Scientist: The target is an archaeal Lrp/AsnC family transcriptional regulator.

Target sequence: MAKLSKAKRGKKRWIGLMIDQKPISRSILEEKIDETMQGIDWKLYDLVGSDLHTVAILKTSLGDSQEAKDRINSIEGISTLTTSGKIRLVRERLSINK

Starting minibinder: DDELEEILYEIKDLKSVLKNLKKKIEEYAENPGSERAKEAVEIHKRMFKFDFEELSESIEEYIKKVSQ

The predicted pose of the binder on its target:
Amino acid sequence: MAKLSKAKRGKKRWIGLMIDQKPISRSILEEKIDETMQGIDWKLYDLVGSDLHTVAILKTSLGDSQEAKDRINSIEGISTLTTSGKIRLVRERLSINK
Amino acid sequence: DDELEEILYEIKDLKSVLKNLKKKIEEYAENPGSERAKEAVEIHKRMFKFDFEELSESIEEYIKKVSQ
Repeated sequence: MAKLSKAKRGKKRWIGLMIDQKPISRSILEEKIDETMQGIDWKLYDLVGSDLHTVAILKTSLGDSQEAKDRINSIEGISTLTTSGKIRLVRERLSINK
Repeated sequence: DDELEEILYEIKDLKSVLKNLKKKIEEYAENPGSERAKEAVEIHKRMFKFDFEELSESIEEYIKKVSQ
């Protein structure tokens, strides 16, 4: 129950995700996330597939980020990868061309 | 102290990556012929490197600030 400092309120986190299922549609992935993310504001950004895996980017608040990761990691076939306050860094790390 | 809080958050982020890397290594050990399992380990290993570099930079910035 730690409260965020004044400087940390409003800050965002972009969380890279790896999805084992391919292909997966955006709507199916959003349904899976929504089932576990009750009470957390989130938004799905990039969704990019390859031959071996699919990657995506999930946005949450800084304060929700650790709980969001725990919930996402409980979904079979989905794991969190990298986290940053800058979406550009997450895109670079995931090799997403934007 | 905002910089210290940032380091503490980044440490938590790094712990999460390590937990997932451990899980992927365990899954690979159970099925070492799986290209998918191997790739998952390599991806998570690479993500650990990136998150550690970010934490290292944050620590350097903090030390520089408090040393002035």

All structures and binding effects here are computed and would need checking by experiment.

What happens with binder Tyr9 to Glu in the first helix, plus Arg36 to Glu and Phe50 to Gln in the second?

Colleague: They are predicted to weaken binding greatly, leaving no reliable placement on the target. Originally, the two rings rest against target Leu4, Leu62 and Arg93, and binder Arg36 hydrogen-bonds to the backbone of target Asp20 and Leu52. Glutamate cannot donate those bonds.

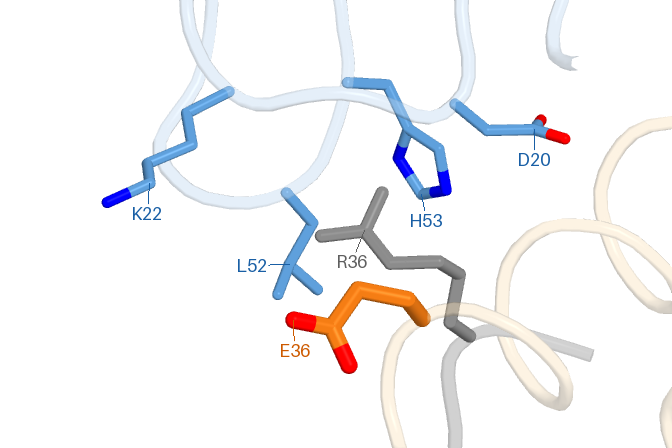
Arg36 to Glu near target Asp20 and Leu52, with the old side chain gray, the new one orange and target residues blue. These views use one predicted model apiece and draw its polar contacts as dashes; the text counts only contacts that most of the models share.

Scientist: What about Glu39 to Leu, Ile43 to Tyr and Asp51 to Leu, along the second helix?

Colleague: Predicted binding weakens sharply, again without a dependable pose. Leucine cannot keep Asp51's hydrogen bond to target Thr82 or its salt bridge to target Arg93. Tyrosine may also fit poorly where Ile43 meets target Met18, His53 and Leu81.

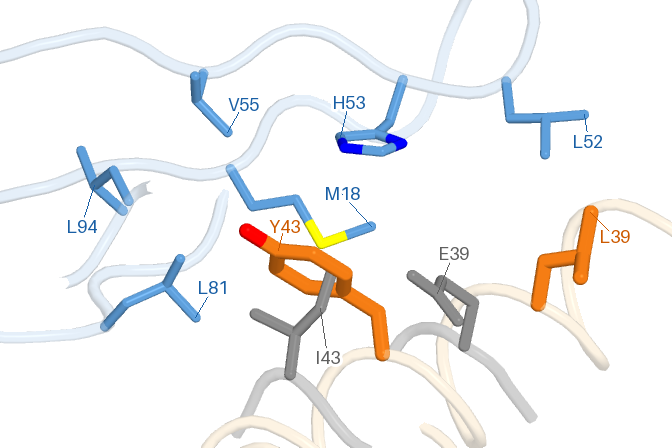
Ile43 to Tyr and Glu39 to Leu near target Met18, Leu52, His53 and Leu81.

Scientist: And Lys12 to Leu with Met47 to Gly, one in each helix?

Colleague: Binding is predicted to stay about the same. Leucine keeps lysine's contact with target Gln66. Glycine gives up methionine's packing against target Leu81, Thr82, Arg93 and Leu94, but binder Val17 now meets Leu81 and binder Asp51 bonds to target Thr83's backbone, perhaps compensating.

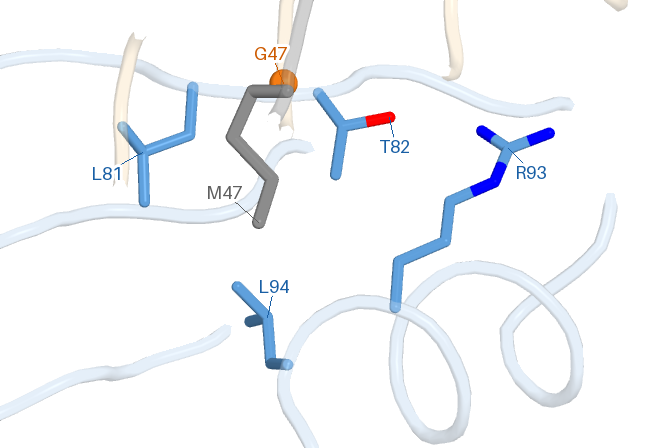
Met47 to Gly near target Leu81, Thr82, Arg93 and Leu94.

Scientist: Still from the starting design, how do Asp2 to Glu, Tyr9 to Phe and Phe50 to Glu fare?

Colleague: This variant is expected to weaken binding greatly. Position 2 stays peripheral, while Phe9 keeps target Leu62 but loses Leu4, and contacts with target Gln66 drop away. Glu50 only grazes target Arg93 despite their opposite charges, suggesting that a ring's broad face suits that arginine better.

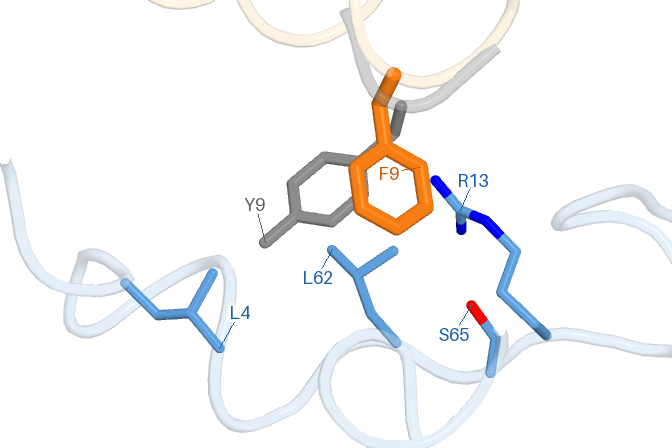
Tyr9 to Phe near target Leu4 and Leu62.

Scientist: What do Asp13 to Thr and Lys24 to Gln do in the first helix?

Colleague: They weaken predicted binding. Binder Asp13 forms a salt bridge with target Lys69, hydrogen-bonds to Gln66 and touches Thr83. Neutral threonine offers only a hydrogen bond to Lys69, a plausible cause, since position 24 makes little contact either way.

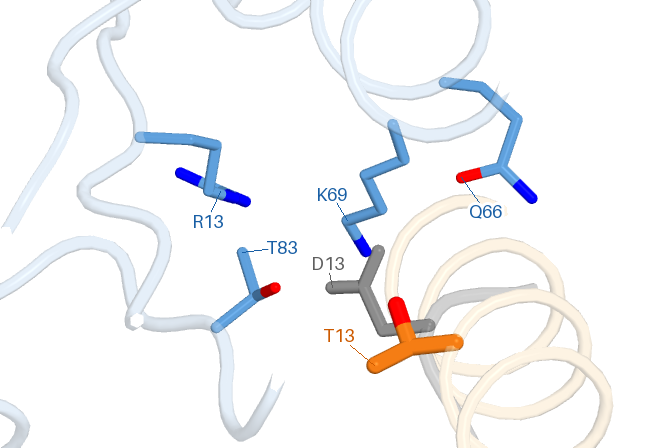
Asp13 to Thr near target Gln66, Lys69 and Thr83.

Scientist: Suppose Tyr9 to Phe comes with Ile43 to Trp?

Colleague: Modelled binding is essentially unchanged. Here Phe9 holds both target Leu4 and Leu62. Tryptophan keeps isoleucine's partners, reaches target Leu94 and hydrogen-bonds to target His53. There seems to be room for bulk, although the extra contacts bring no evident gain.

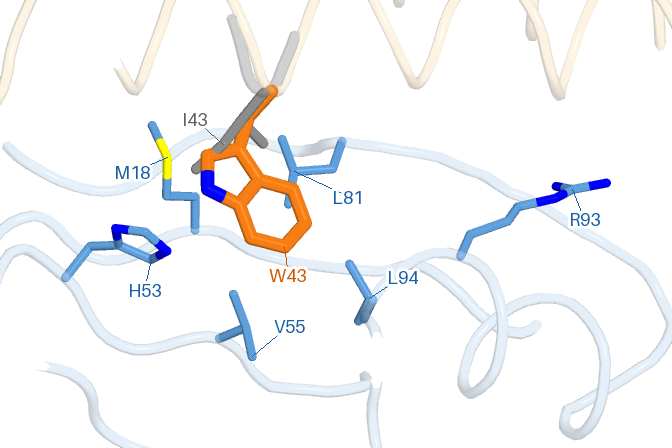
Ile43 to Trp near target Met18, His53, Leu81 and Leu94.

Scientist: How about Lys23 to Thr, in the first helix, with Phe50 to Glu?

Colleague: A large weakening is predicted. Position 23 loses only a glancing contact with target Asn73, while Glu50 again gives up the packing against target Arg93, and contacts with target Gln66 again disappear. Both Glu50 variants fare badly, making it the likelier cause.

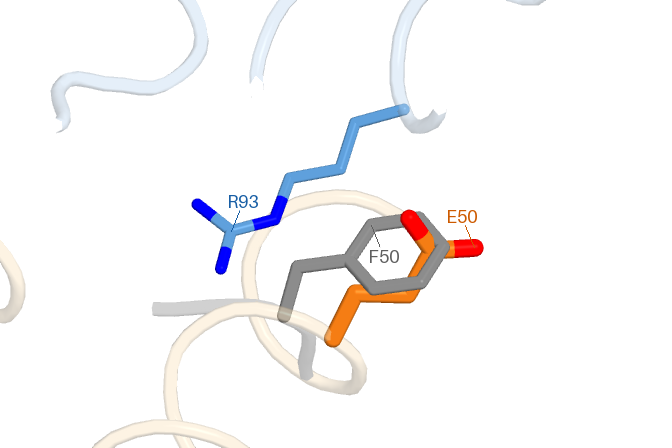
Phe50 to Glu beside target Arg93.

Scientist: What follows from Asp13 to Gly, Glu39 to Leu and Asp51 to Ile?

Colleague: Binding is predicted to weaken. Leu39 still lies against target Leu52 and His53, but Gly13 has no lasting contact. Ile51 touches target Thr82 and Arg93 without aspartate's hydrogen bond or salt bridge. Packing probably cannot replace those polar links, and glycine may loosen the helix.

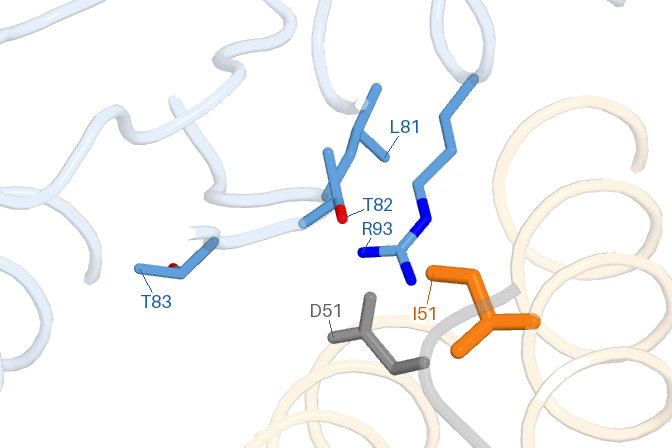
Asp51 to Ile near target Thr82 and Arg93.

Scientist: And Asp2 to Asn, Lys12 to Arg and Asp51 to Pro?

Colleague: Computed binding is far weaker. Asn2 remains marginal and Arg12 gains a hydrogen bond to target Gln66, but binder Asp13 loses its own. Pro51 lets go of target Thr82 and Arg93 and, lacking a backbone amide hydrogen, may distort the second helix.

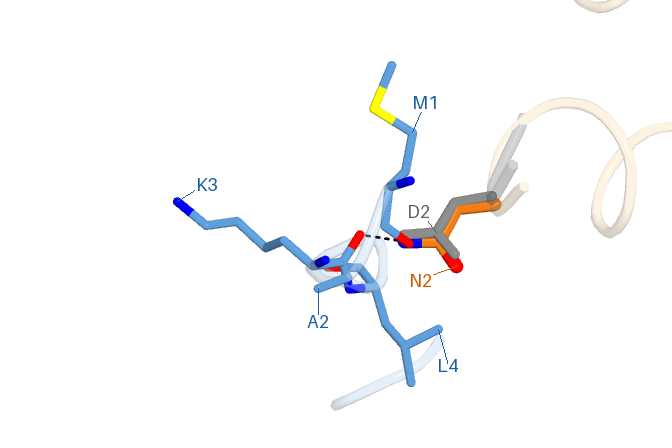
Asp2 to Asn near target Ala2 and Lys3, with the old binder overlaid on the new pose.

Scientist: What about Arg36 to Lys, Phe50 to Tyr and Glu54 to Ala in the second helix?

Colleague: Together they are predicted to weaken binding. Tyr50 preserves the ring contact with target Arg93, but alanine removes Glu54's salt bridge to it. Lys36 bonds to the target backbone at Asp20 and no longer at Leu52. Either loss could be responsible.

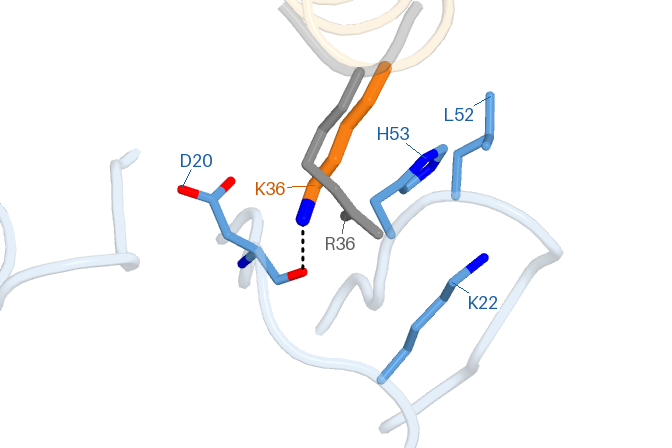
Arg36 to Lys near target Asp20 and Leu52.

Scientist: In the same helix, how do Glu39 to Asp, His44 to Gln and Asp51 to Asn do?

Colleague: The prediction is weaker binding. Asp39 gains a hydrogen bond to target His53. Gln44 bonds to target Thr80's backbone but gives up histidine's contacts with Met18, Ser79 and Leu81. Asn51 still bonds to target Thr82 but forms no salt bridge with Arg93, hinting that the charge matters.

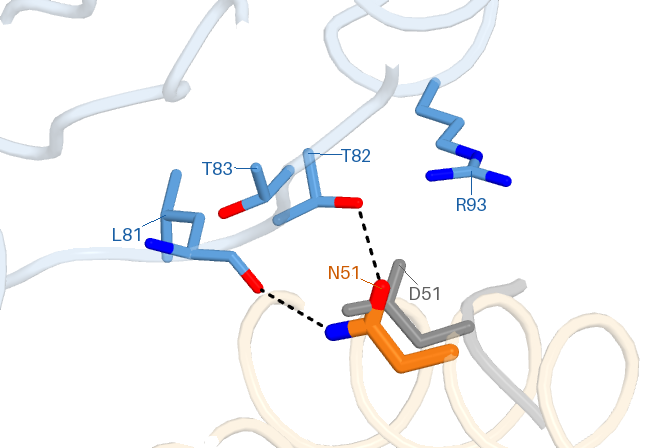
Asp51 to Asn near target Thr82 and Arg93.

Scientist: Suppose Asp2 to Glu, Lys12 to Leu and Phe50 to Tyr are combined?

Colleague: That is predicted to strengthen binding, and it becomes the working design. Glu2 stays at the fringe, Leu12 lies against target Gln66 and Tyr50 against target Arg93, much like their predecessors. The contacts don't explain the gain, and no substitution can take sole credit.

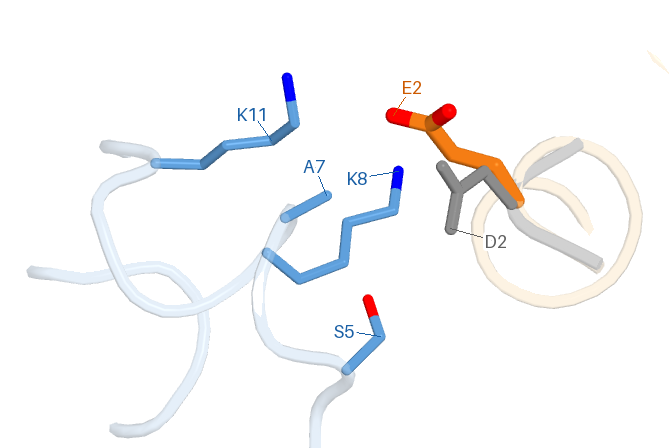
Asp2 to Glu near target Ala7, Lys8 and Lys11.

Scientist: On that design, what do Glu10 to Gln and Tyr28 to Phe do?

Colleague: They leave predicted binding about level. Neither first-helix position engages the target steadily, before or after, which may be why removing a charge and a hydroxyl matters little.

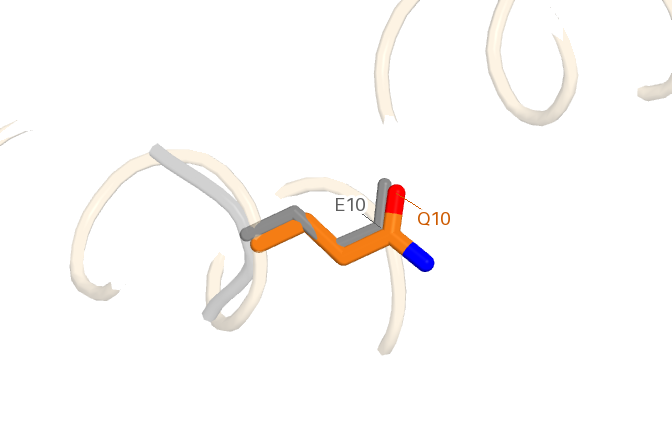
Glu10 to Gln, with no target residue near enough to show.

Scientist: And Glu30 to Lys in the first helix, with Ala37 to Lys in the second?

Colleague: No real change in binding is expected, so the working design stands. The added positive charges find no lasting partner on the target, and the old residues have none either.

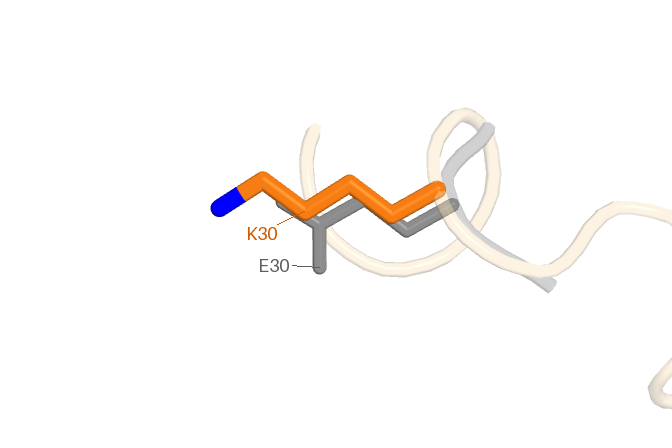
Glu30 to Lys, with no target residue in drawing range.

Scientist: What happens with Arg36 to Gln, Ile43 to Ala and Asp51 to Phe?

Colleague: Binding is predicted to weaken severely, with no trustworthy pose. Glutamine may fall short of the target backbone that Arg36 reaches, alanine offers less surface to target Met18 and Leu81, and phenylalanine cannot form a salt bridge with target Arg93. Their effects can't be separated.

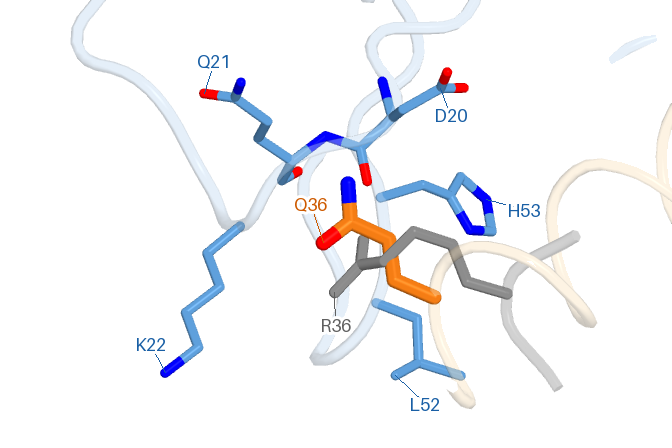
Arg36 to Gln near target Asp20 and Leu52.

Scientist: How about Leu8 to Phe, Val17 to Ala and Glu30 to Lys, all in the first helix?

Colleague: They strengthen predicted binding, and all three join the working design. The contacts offer no explanation: positions 8 and 30 stay off the target, position 17 still only brushes target Leu81, and binder Ala40 loses target Met18. An effect on the binder's own fold is possible.

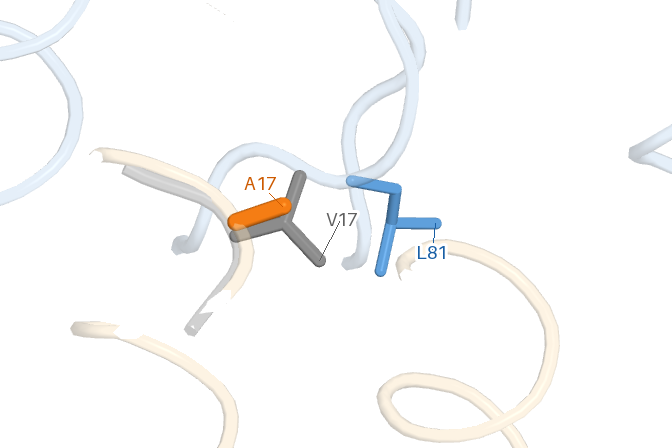
Val17 to Ala beside target Leu81.

Scientist: What about Glu10 to Gln with Asn20 to Arg, in that same helix?

Colleague: This pair is predicted to strengthen binding, and both are kept. Gln10 just skims target Arg13. Arg20 trades asparagine's hydrogen bonds to target Asn73 and Thr80 for packing against Asn73. Elsewhere, binder Ser16 meets target Lys69, binder Glu54 meets target Leu89, and binder Arg36 forms a salt bridge with target Asp20, though binder His44 and Asp51 lose some contacts. A shifted fit may explain the gain. Glu10 to Gln appears earlier in a neutral variant, which points toward arginine without isolating it.

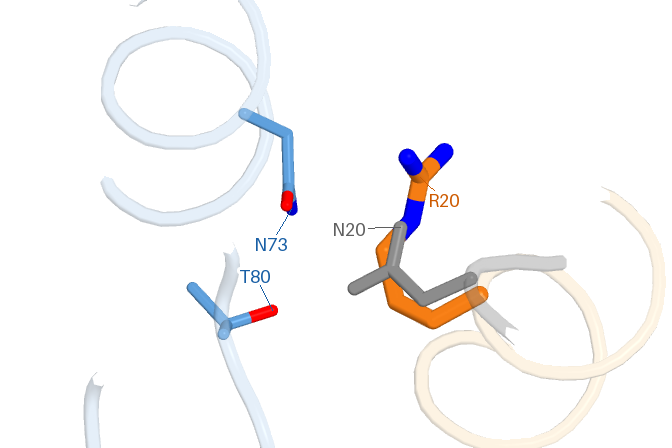
Asn20 to Arg near target Asn73 and Thr80.

Scientist: Which design is best overall?

Colleague: This working design, which is predicted to bind far more strongly than the start and has a confidently modelled interface.

Its sequence: DEELEEIFYQILDLKSALKRLKKKIEEYAKNPGSERAKEAVEIHKRMFKYDFEELSESIEEYIKKVSQ

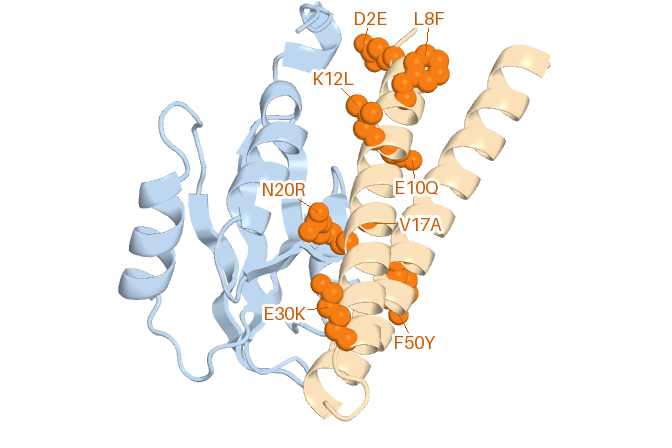
The final complex, with the target pale blue, the binder pale orange and side chains that differ from the start as orange spheres.

Scientist: So what does this target want from a binder?

Colleague: The predictions favor acidic binder residues facing the target's basic ones: Glu6 toward Lys8 and Arg13, Asp13 toward Arg13 and Lys69, and Asp51 and Glu54 toward Arg93. They also favor binder Arg36 beside target Asp20. Every variant replacing binder Asp13, Arg36 or Asp51 weakens predicted binding, although each carries other substitutions too.

Around those charges, they favor an aromatic ring at binder position 9 against target Leu4 and Leu62, and another at 50 against target Arg93. Hydrophobic side chains at binder positions 43 and 47 cover target Met18 and Leu81, with some latitude in size. Binder Leu12 and Arg20, against target Gln66 and Asn73 respectively, belong to favored combinations. The things to avoid are glutamate in place of either ring, proline at position 51, and uncharged replacements for the salt-bridging acids, even ones that preserve the packing.